Interviewer: The target is massive surface protein MspJ from Metamycoplasma arthritidis, possibly just one domain of it: MTLLRNYKMPLTRAKKHWKKVKKKEQKIIEANNALIKKVNELVAKITKDVNDANRLSTQSEDSLINSTKVALEEDIKQAEKLAKQAEDATLLAEVNKVNDAKNKGEEALKKINEIIVQKQAIELAKLELQKSLSELNKATKNANLADDESTLPTAIASLTSVIANSNTTLAKYEDLKENEVIKPHYDALKNYLAKEAKNALEQAKNRQEVKSKPKPKLIKI

The starting nanobody is: QVQLVETGGGLVQPGGSLRLSCAASGFIFGFHGMGWARQVPGKGLEWVSYIGILNTAKYQDSVKGRFTISRDNAKSTVYLQMNSLKPEDTAVYYCATVEAIINGRPTFDSWGQGTQVTVSS

Co-folded model of the target and the binder:
């Protein structure tokens, strides 16, 4: 610290000081270049993960949807971290790059979350259609088995009620009837309703009508 | 408890636009179709539009090409963009959950309190 010379240091000491300053500047340049490289690598990774997300649909496997979601969530975390580091280093171009990529990642993540909700809703619709067909099948078989005054009224009432419920379920999911997951279950319920259930109800009502004469003799079987 | 709260109604001149919003709570929003109905003075209640759980949108004939329904499941909100408004669009507009589709028309289960839309010079 040679304050008496205000504007010059000895030549040897000036050279040593200048080398030390250059060395510090070179370390800053190297750190900034490493950070720029990390930003560029993350932007490329986000671009790839966004492209993978854009190929997802409700037909995609759950494991692929989940792994893509997890990758984007980690990408967004890393983007926040690198944006802070780039801001601290005054690397404004890199702040803009990584925030741009982060925004695209967040939009892709929103799309993935929507696909997850839609897949859950499709699964619920499938299960309700399957349950409705199971109940309709049971009531149809009971109506076909019923053959006397003790069983026919109950079987007819039950099948009539379950037919009404099946029609309600078809109406509830009518806007999904062409969805690839739903269509087999929707059509199975619709077709069973139009054939087996309808025929069973008609035949049970006919057996009840034939047996309902005002003064019938008991028929021994 | 299902809650549906409509906003965005008001007074507008013919040819104008309004955007209605419906904030939903108390149920799993993404599992339900959503729709709009309106109470037209002297004509009763009629459906306007509905949107399914896969975002398929349907409209009554009198509003096709002028109205657009959309939904945002992350915000549990359904919207109705109403363009090229006419005096006959004057009504109380209700947001509702879709119960069923019968002969191409929705029935509704849960209802909001409504928002007034008035189209007048």
């Amino acid at each position: 610290m040679t304050l008496l010379r205000n504007y010059k240091m000895p030549l040897t000491r000036a050279k040593k000081h200048w080398k030390k300053v250059k060395k510090k500047e070179q370390k800053i340049i190297e750190a900034n270049n490493a950070l720029i490289k990390k930003v560029n690598e993350l932007v490329a990774k986000i671009t790839k993960d966004v492209n993978d997300a854009n190929r997802l649909s409700t037909q995609s496997e759950d494991s692929l949807i989940n792994s893509t979601k997890v990758a984007l969530e980690e990408d967004i975390k890393q983007a926040e971290k690198l944006a802070k580091q780039a801001e601290d280093a005054t690397l404004l171009a890199e702040v803009n790059k990584v925030n741009d990529a982060k925004n695209k990642g967040e939009e892709a993540l929103k799309k993935i979350n929507e696909i997850i909700v839609q897949k859950q809703a499709i699964e619920l619709a499938k299960l309700e259609l399957q349950k409705s067909l199971s109940e309709l099948n049971k009531a149809t078989k009971n109506a076909n088995l019923a053959d006397d005054e003790s069983t026919l009224p109950t079987a007819i009432a039950s099948l009539t009620s379950v037919i009404a419920n099946s029609n309600t379920t078809l109406a509830k999911y009518e806007d999904l009837k062409e969805n690839e997951v739903i269509k087999p279950h929707y059509d199975a319920l619709k077709n069973y309703l139009a054939k087996e259930a309808k025929n069973a109800l008609e035949q049970a009502k006919n057996r009840q009508e034939v047996k309902s004469k005002p003064k019938p003799k008991l028929i021994k079987i | 408890q299902v809650q549906l709260v409509e906003t965005g109604g008001g007074l507008v001149q013919p040819g104008g636009s309004l955007r209605l919003s419906c904030a939903a709570s108390g149920f799993i929003f993404g599992f339900h179709g959503m729709g709009w109905a309106r109470q037209v003075p002297g004509k009763g209640l009629e459906w306007v539009s509905y949107i399914g759980i896969l975002n398929t949108a349907k409209y009554q004939d009198s509003v096709k090409g002028r109205f657009t329904i959309s939904r945002d499941n992350a915000k549990s909100t359904v919207y109705l963009q109403m363009n090229s408004l006419k005096p006959e669009d004057t009504a109380v507009y209700y947001c509702a959950t879709v119960e069923a589709i019968i002969n191409g028309r929705p029935t509704f289960d849960s209802w909001g309190q409504g928002t007034q839309v008035t189209v007048s010079s």

Designer: All structures and outcomes here are computed predictions, not measurements.

Interviewer: Numbering each chain sequentially, is the nanobody mutant F31->W/E99->I/A100->P predicted to bind less well than its parent?

Designer: Yes, weaker binding is predicted. In the parent, F31 in CDR1 rests against the target's Q120, A121 and L124. In CDR3, E99 grazes target K172 and A100 lies against target A171. The mutant cannot be placed reliably on the target. A larger ring or a proline-constrained loop could be responsible, but the substitutions cannot be separated.

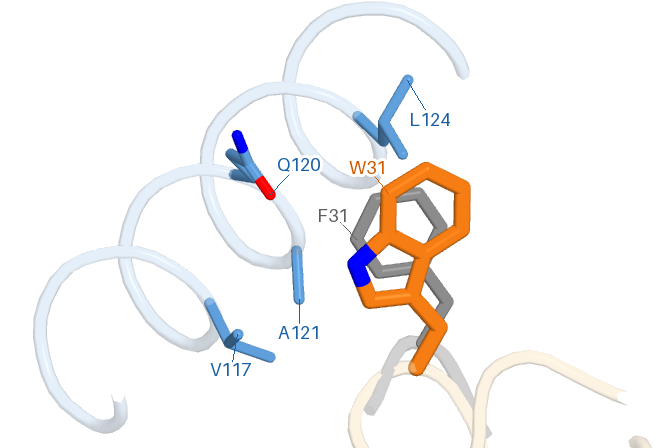
F31->W near target V117, Q120, A121 and L124, with the old side chain gray, the new one orange and target residues blue. Each close-up shows one of several predicted models, with close polar atoms joined by dashes; some don't hold up in repeat predictions, and the text doesn't count them.

Interviewer: Is the binder improved by G52->S/L54->P/N55->L in CDR2?

Designer: It appears not; predicted binding worsens. The parent's L54 nestles against target Q118, I122 and L176, while G52 skims target D175 and N55 skims E114 and Q118. No dependable binding arrangement emerges for the mutant. Proline may sacrifice leucine's hydrophobic reach and distort the loop, though either neighboring substitution could also contribute.

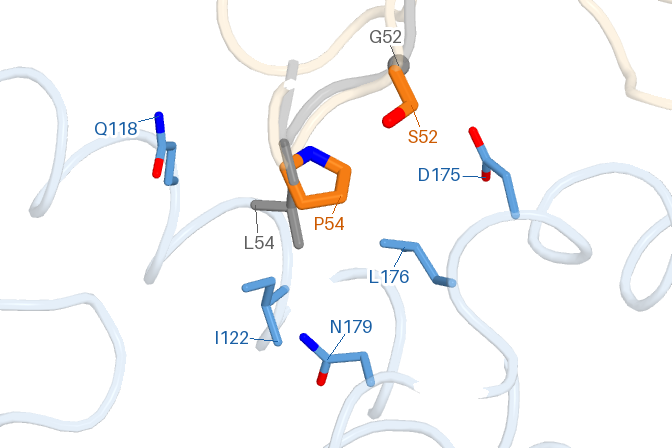
L54->P and G52->S with target Q118, I122, D175, L176 and N179.

Interviewer: Should I expect I53->N/E99->D/I101->Y to leave binding intact, or change it?

Designer: Expect a change for the worse. The parent's I53, in CDR2, contacts target A121 and L176. Its I101, in CDR3, lies against target E174 and forms a backbone-to-backbone hydrogen bond with A171. The mutant's position is uncertain. Asparagine may suit that nonpolar patch poorly, and tyrosine may be too bulky at 101. The shortened E99 has only a marginal contact to lose.

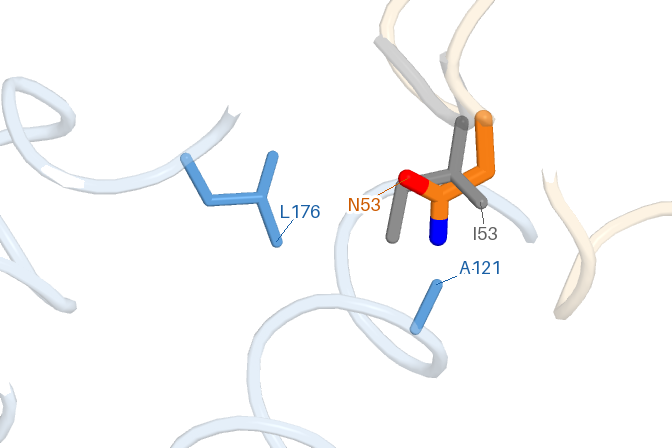
I53->N, laid onto the parent's pose, with target A121 and L176.

Interviewer: Is E99->Y alone expected to weaken binding?

Designer: No, comparable binding is predicted. The glutamate only brushes target K172, whereas the tyrosine settles against target T168. That suggests the negative charge is dispensable here, but the new contact brings no clear gain, so the parent sequence stays.

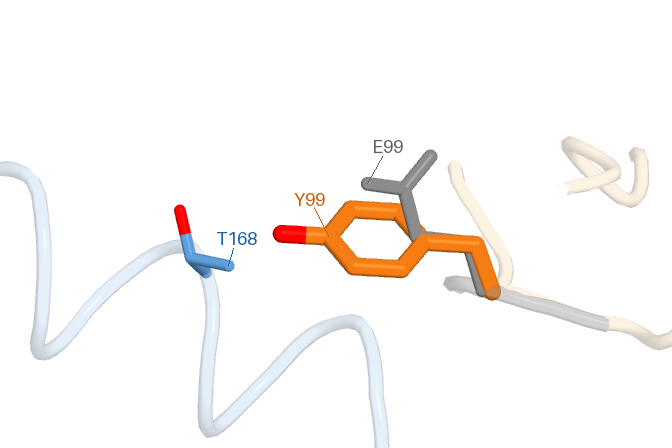
E99->Y beside target T168.

Interviewer: Is the binder improved by I101->P?

Designer: It appears not; predicted binding worsens, and the mutant finds no convincing placement. The parent's I101 touches target E174 and hydrogen-bonds through its backbone to A171. Proline has no amide hydrogen to donate and restricts backbone geometry, so it plausibly disrupts that pairing.

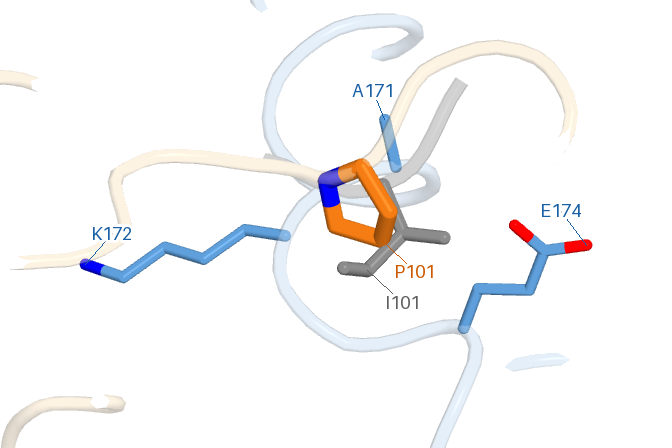
I101->P with target A171, K172 and E174.

Interviewer: Should I expect I53->R/I102->R to leave binding intact, or change it?

Designer: Expect a large change for the better. Where I53 contacts target A121 and L176, R53 keeps L176, adds Y173, hydrogen-bonds to the backbone of K172 and forms a salt bridge with D175. Its own backbone also hydrogen-bonds to D175. Arginine seems well suited, with a hydrocarbon stem for the nonpolar surface and a positive tip for the acid.

In CDR3, R102 lies against target A171, which I102 only grazes, and the binder's L54 gains target N179. The contacts point toward R53, but neither substitution is isolated. Both enter the parent sequence.

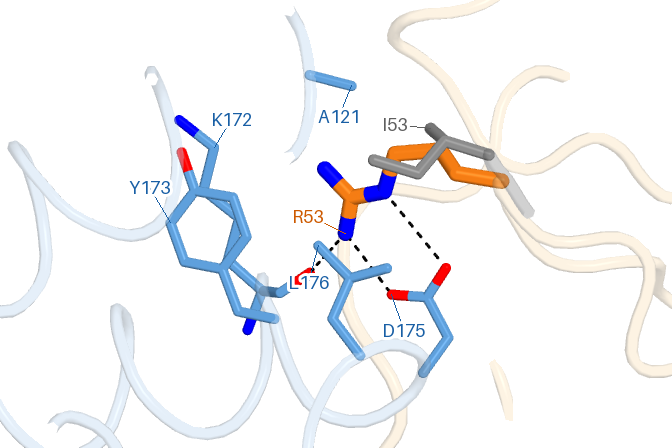
I53->R among target A121, K172, Y173, D175 and L176.

Interviewer: Is the G33->A mutant expected to bind less well than this new parent?

Designer: No; better binding is predicted. G33, in CDR1, has no persistent target contact, and alanine just reaches target D175. So light a touch hardly explains the gain. The methyl group may fill a small gap or steady the backbone. A33 is carried forward.

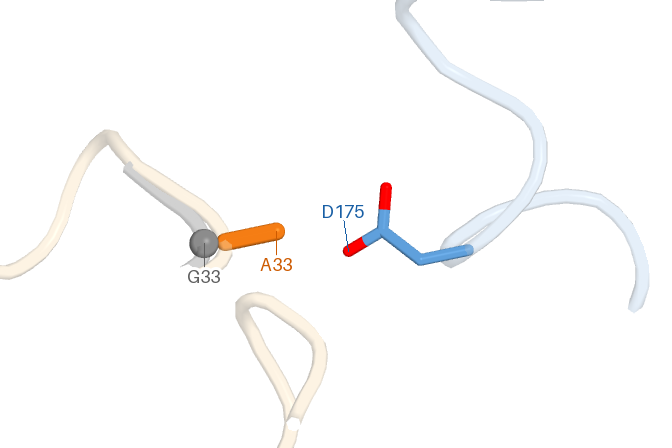
G33->A near target D175.

Interviewer: Is the binder improved by G30->D/G52->Y/L54->S?

Designer: It appears not; predicted binding worsens greatly, with no trustworthy placement. The parent's G30 passes close to target V117 and A121, and G52 close to D175, so larger side chains may crowd the interface. Serine also lacks the nonpolar bulk that L54 sets against target Q118, I122, L176 and N179. Any of these could matter.

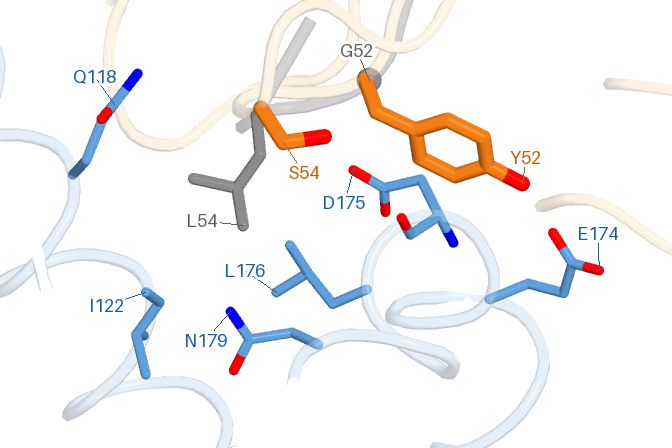
L54->S and G52->Y, laid onto the parent's pose, with target Q118, I122, E174, D175, L176 and N179.

Interviewer: Should I expect F31->W/R53->Y to leave binding intact, or change it?

Designer: Expect a large change for the worse. How this mutant would sit is unresolved. Tyrosine cannot reproduce R53's salt bridge with target D175, and tryptophan may overfill F31's place against target Q120, A121 and L124. Both mutants containing W31 fare poorly, though neither isolates it.

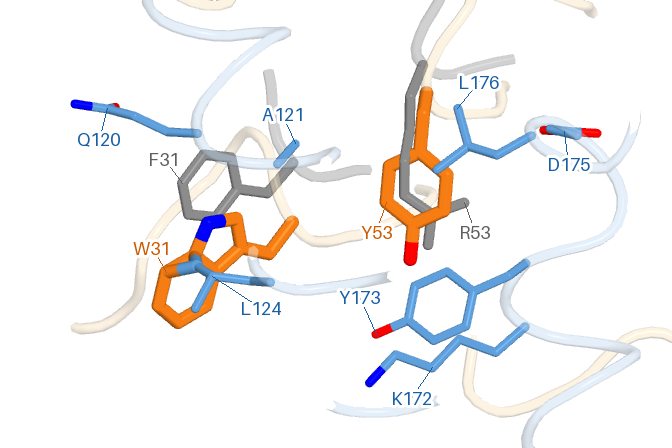
R53->Y and F31->W with target Q120, A121, L124, K172, Y173, D175 and L176.

Interviewer: Is R53->L/E99->Y/A100->D expected to weaken binding?

Designer: Yes, much weaker binding is predicted, and no reliable complex emerges. Leucine lacks the charged tip R53 offers target D175, while aspartate puts a charge where A100 meets target A171. E99->Y alone is predicted to be neutral in the starting nanobody, which makes the other two the likelier causes.

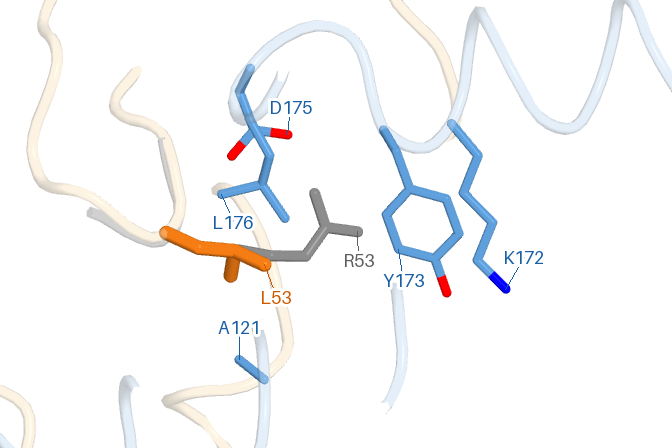
R53->L, laid onto the parent's pose, with target A121, K172, Y173, D175 and L176.

Interviewer: Is the binder improved by H32->N/R53->I?

Designer: It appears not; predicted binding worsens sharply. Position 32, in CDR1, makes no lasting target contact with either residue. Isoleucine at 53 contacts only target A121, giving up arginine's salt bridge and hydrogen bonds. The binder's R102 gains a backbone hydrogen bond to target E174, apparently without compensating. This supports a role for R53, although N32 could affect loop shape.

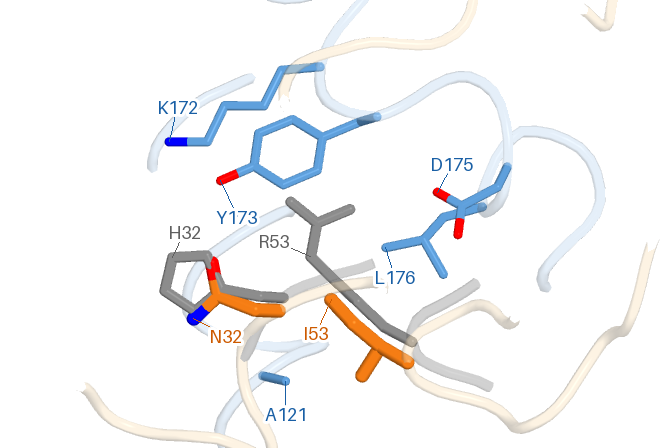
R53->I and H32->N with target A121, K172, Y173, D175 and L176.

Interviewer: Should I expect F31->Y/A100->D/R102->K to leave binding intact, or change it?

Designer: Expect a change for the worse. Y31 still meets target Q120, A121 and L124, and D100 and K102 still meet target A171, so the contacts do not explain the decline. Partly burying the new hydroxyl or carboxylate might carry a cost.

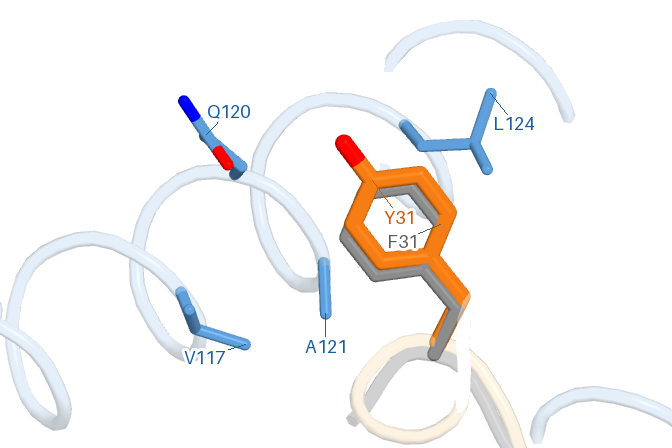
F31->Y with target V117, Q120, A121 and L124.

Interviewer: Is the R53->I/A100->G/R102->I mutant predicted to bind less well than the parent?

Designer: Yes, weaker binding is expected. I53 keeps the backbone hydrogen bond to target D175 and the contact with L176, but loses the salt bridge and the links to K172 and Y173. G100 only skims target A171 and K172, while I102 still lies against A171. The lost arginine interactions at 53 are the likeliest explanation.

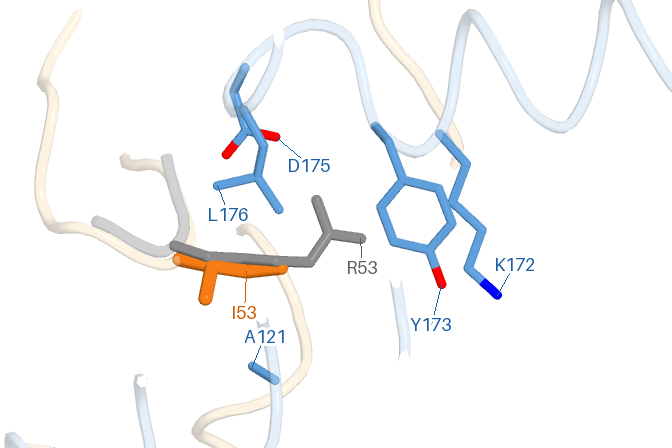
R53->I with target A121, K172, Y173, D175 and L176.

Interviewer: Is the binder improved by R53->I/A100->G/I101->V?

Designer: It appears not; predicted binding worsens. V101 preserves isoleucine's backbone bond to target A171 and its contact with E174, while G100 again touches only lightly. I53 merely brushes target Q118 and A121, and the binder's L54 loses target N179. With R102 retained, suspicion again falls on position 53.

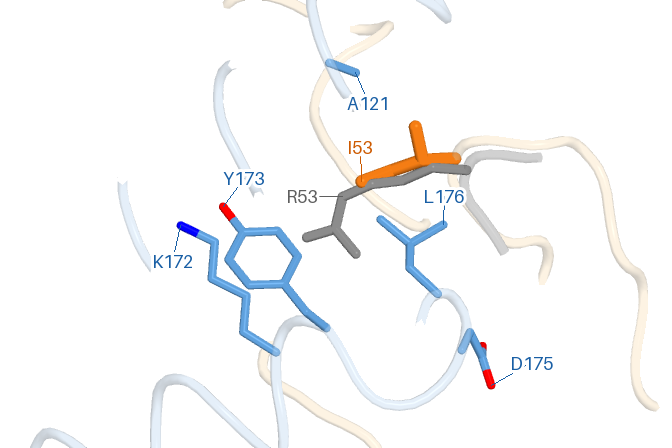
R53->I shown against target A121, K172, Y173, D175 and L176.

Interviewer: Should I expect I28->T/A100->G/D109->T to leave binding intact, or change it?

Designer: Expect a change for the better. Positions 28 in CDR1 and 109 in CDR3 make no sustained target contact before or after, and G100 trades alanine's contact with target A171 for light touches on A171 and K172. The contacts do not account for the gain; loop flexibility or the removed negative charge might. All three are kept, with no individual credit.

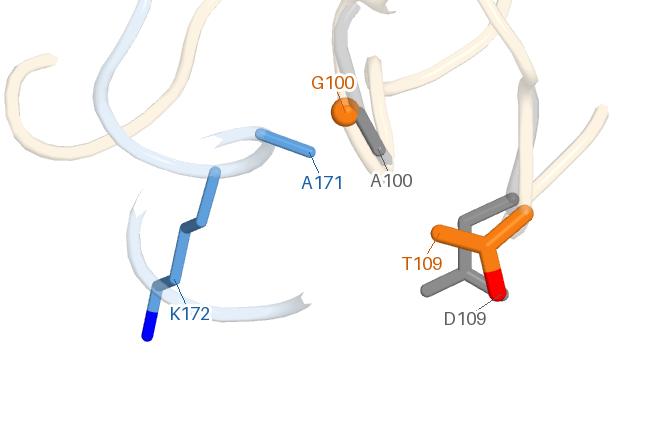
A100->G and D109->T with target A171 and K172.

Interviewer: Which design comes out best overall?

Designer: That last mutant, carrying I28->T/G33->A/I53->R/A100->G/I102->R/D109->T. It is predicted to bind far better than the starting nanobody, with a confidently modelled interface: QVQLVETGGGLVQPGGSLRLSCAASGFTFGFHAMGWARQVPGKGLEWVSYIGRLNTAKYQDSVKGRFTISRDNAKSTVYLQMNSLKPEDTAVYYCATVEGIRNGRPTFTSWGQGTQVTVSS

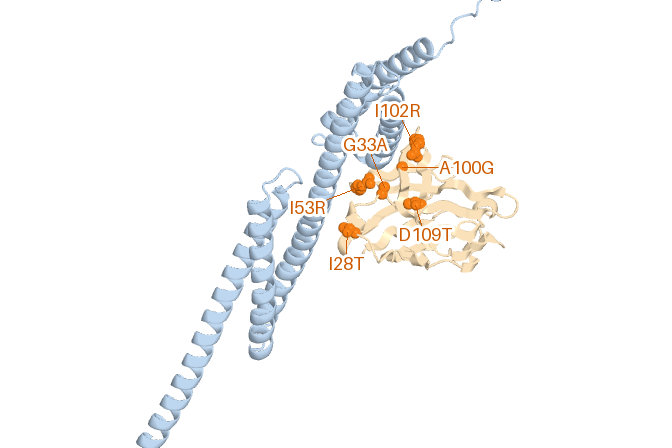
The final complex, with the target pale blue, the binder pale orange and side chains that differ from the start as orange spheres.

Interviewer: What does this target want from a binder?

Designer: On this largely helical site, the predictions favor arginine at binder position 53, pairing with target D175, bonding to the K172 backbone and lying against A121, Y173 and L176. Every mutant that replaces it fares worse, though each has other substitutions too. They also favor keeping hydrophobic side chains nearby: F31 against target Q120, A121 and L124, and L54 against Q118, I122, L176 and N179.

In CDR3, the favored design has isoleucine at 101, its backbone bonded to target A171, flanked by a small, uncharged residue at 100 and arginine at 102. Framework N73 adds a hydrogen bond to target E114, and alanine is preferred over glycine at binder position 33.

The predictions argue against proline at 101. More tentatively, since these appear only in combinations, they disfavor larger rings at 31, replacing G52 or L54, and proline or aspartate at 100.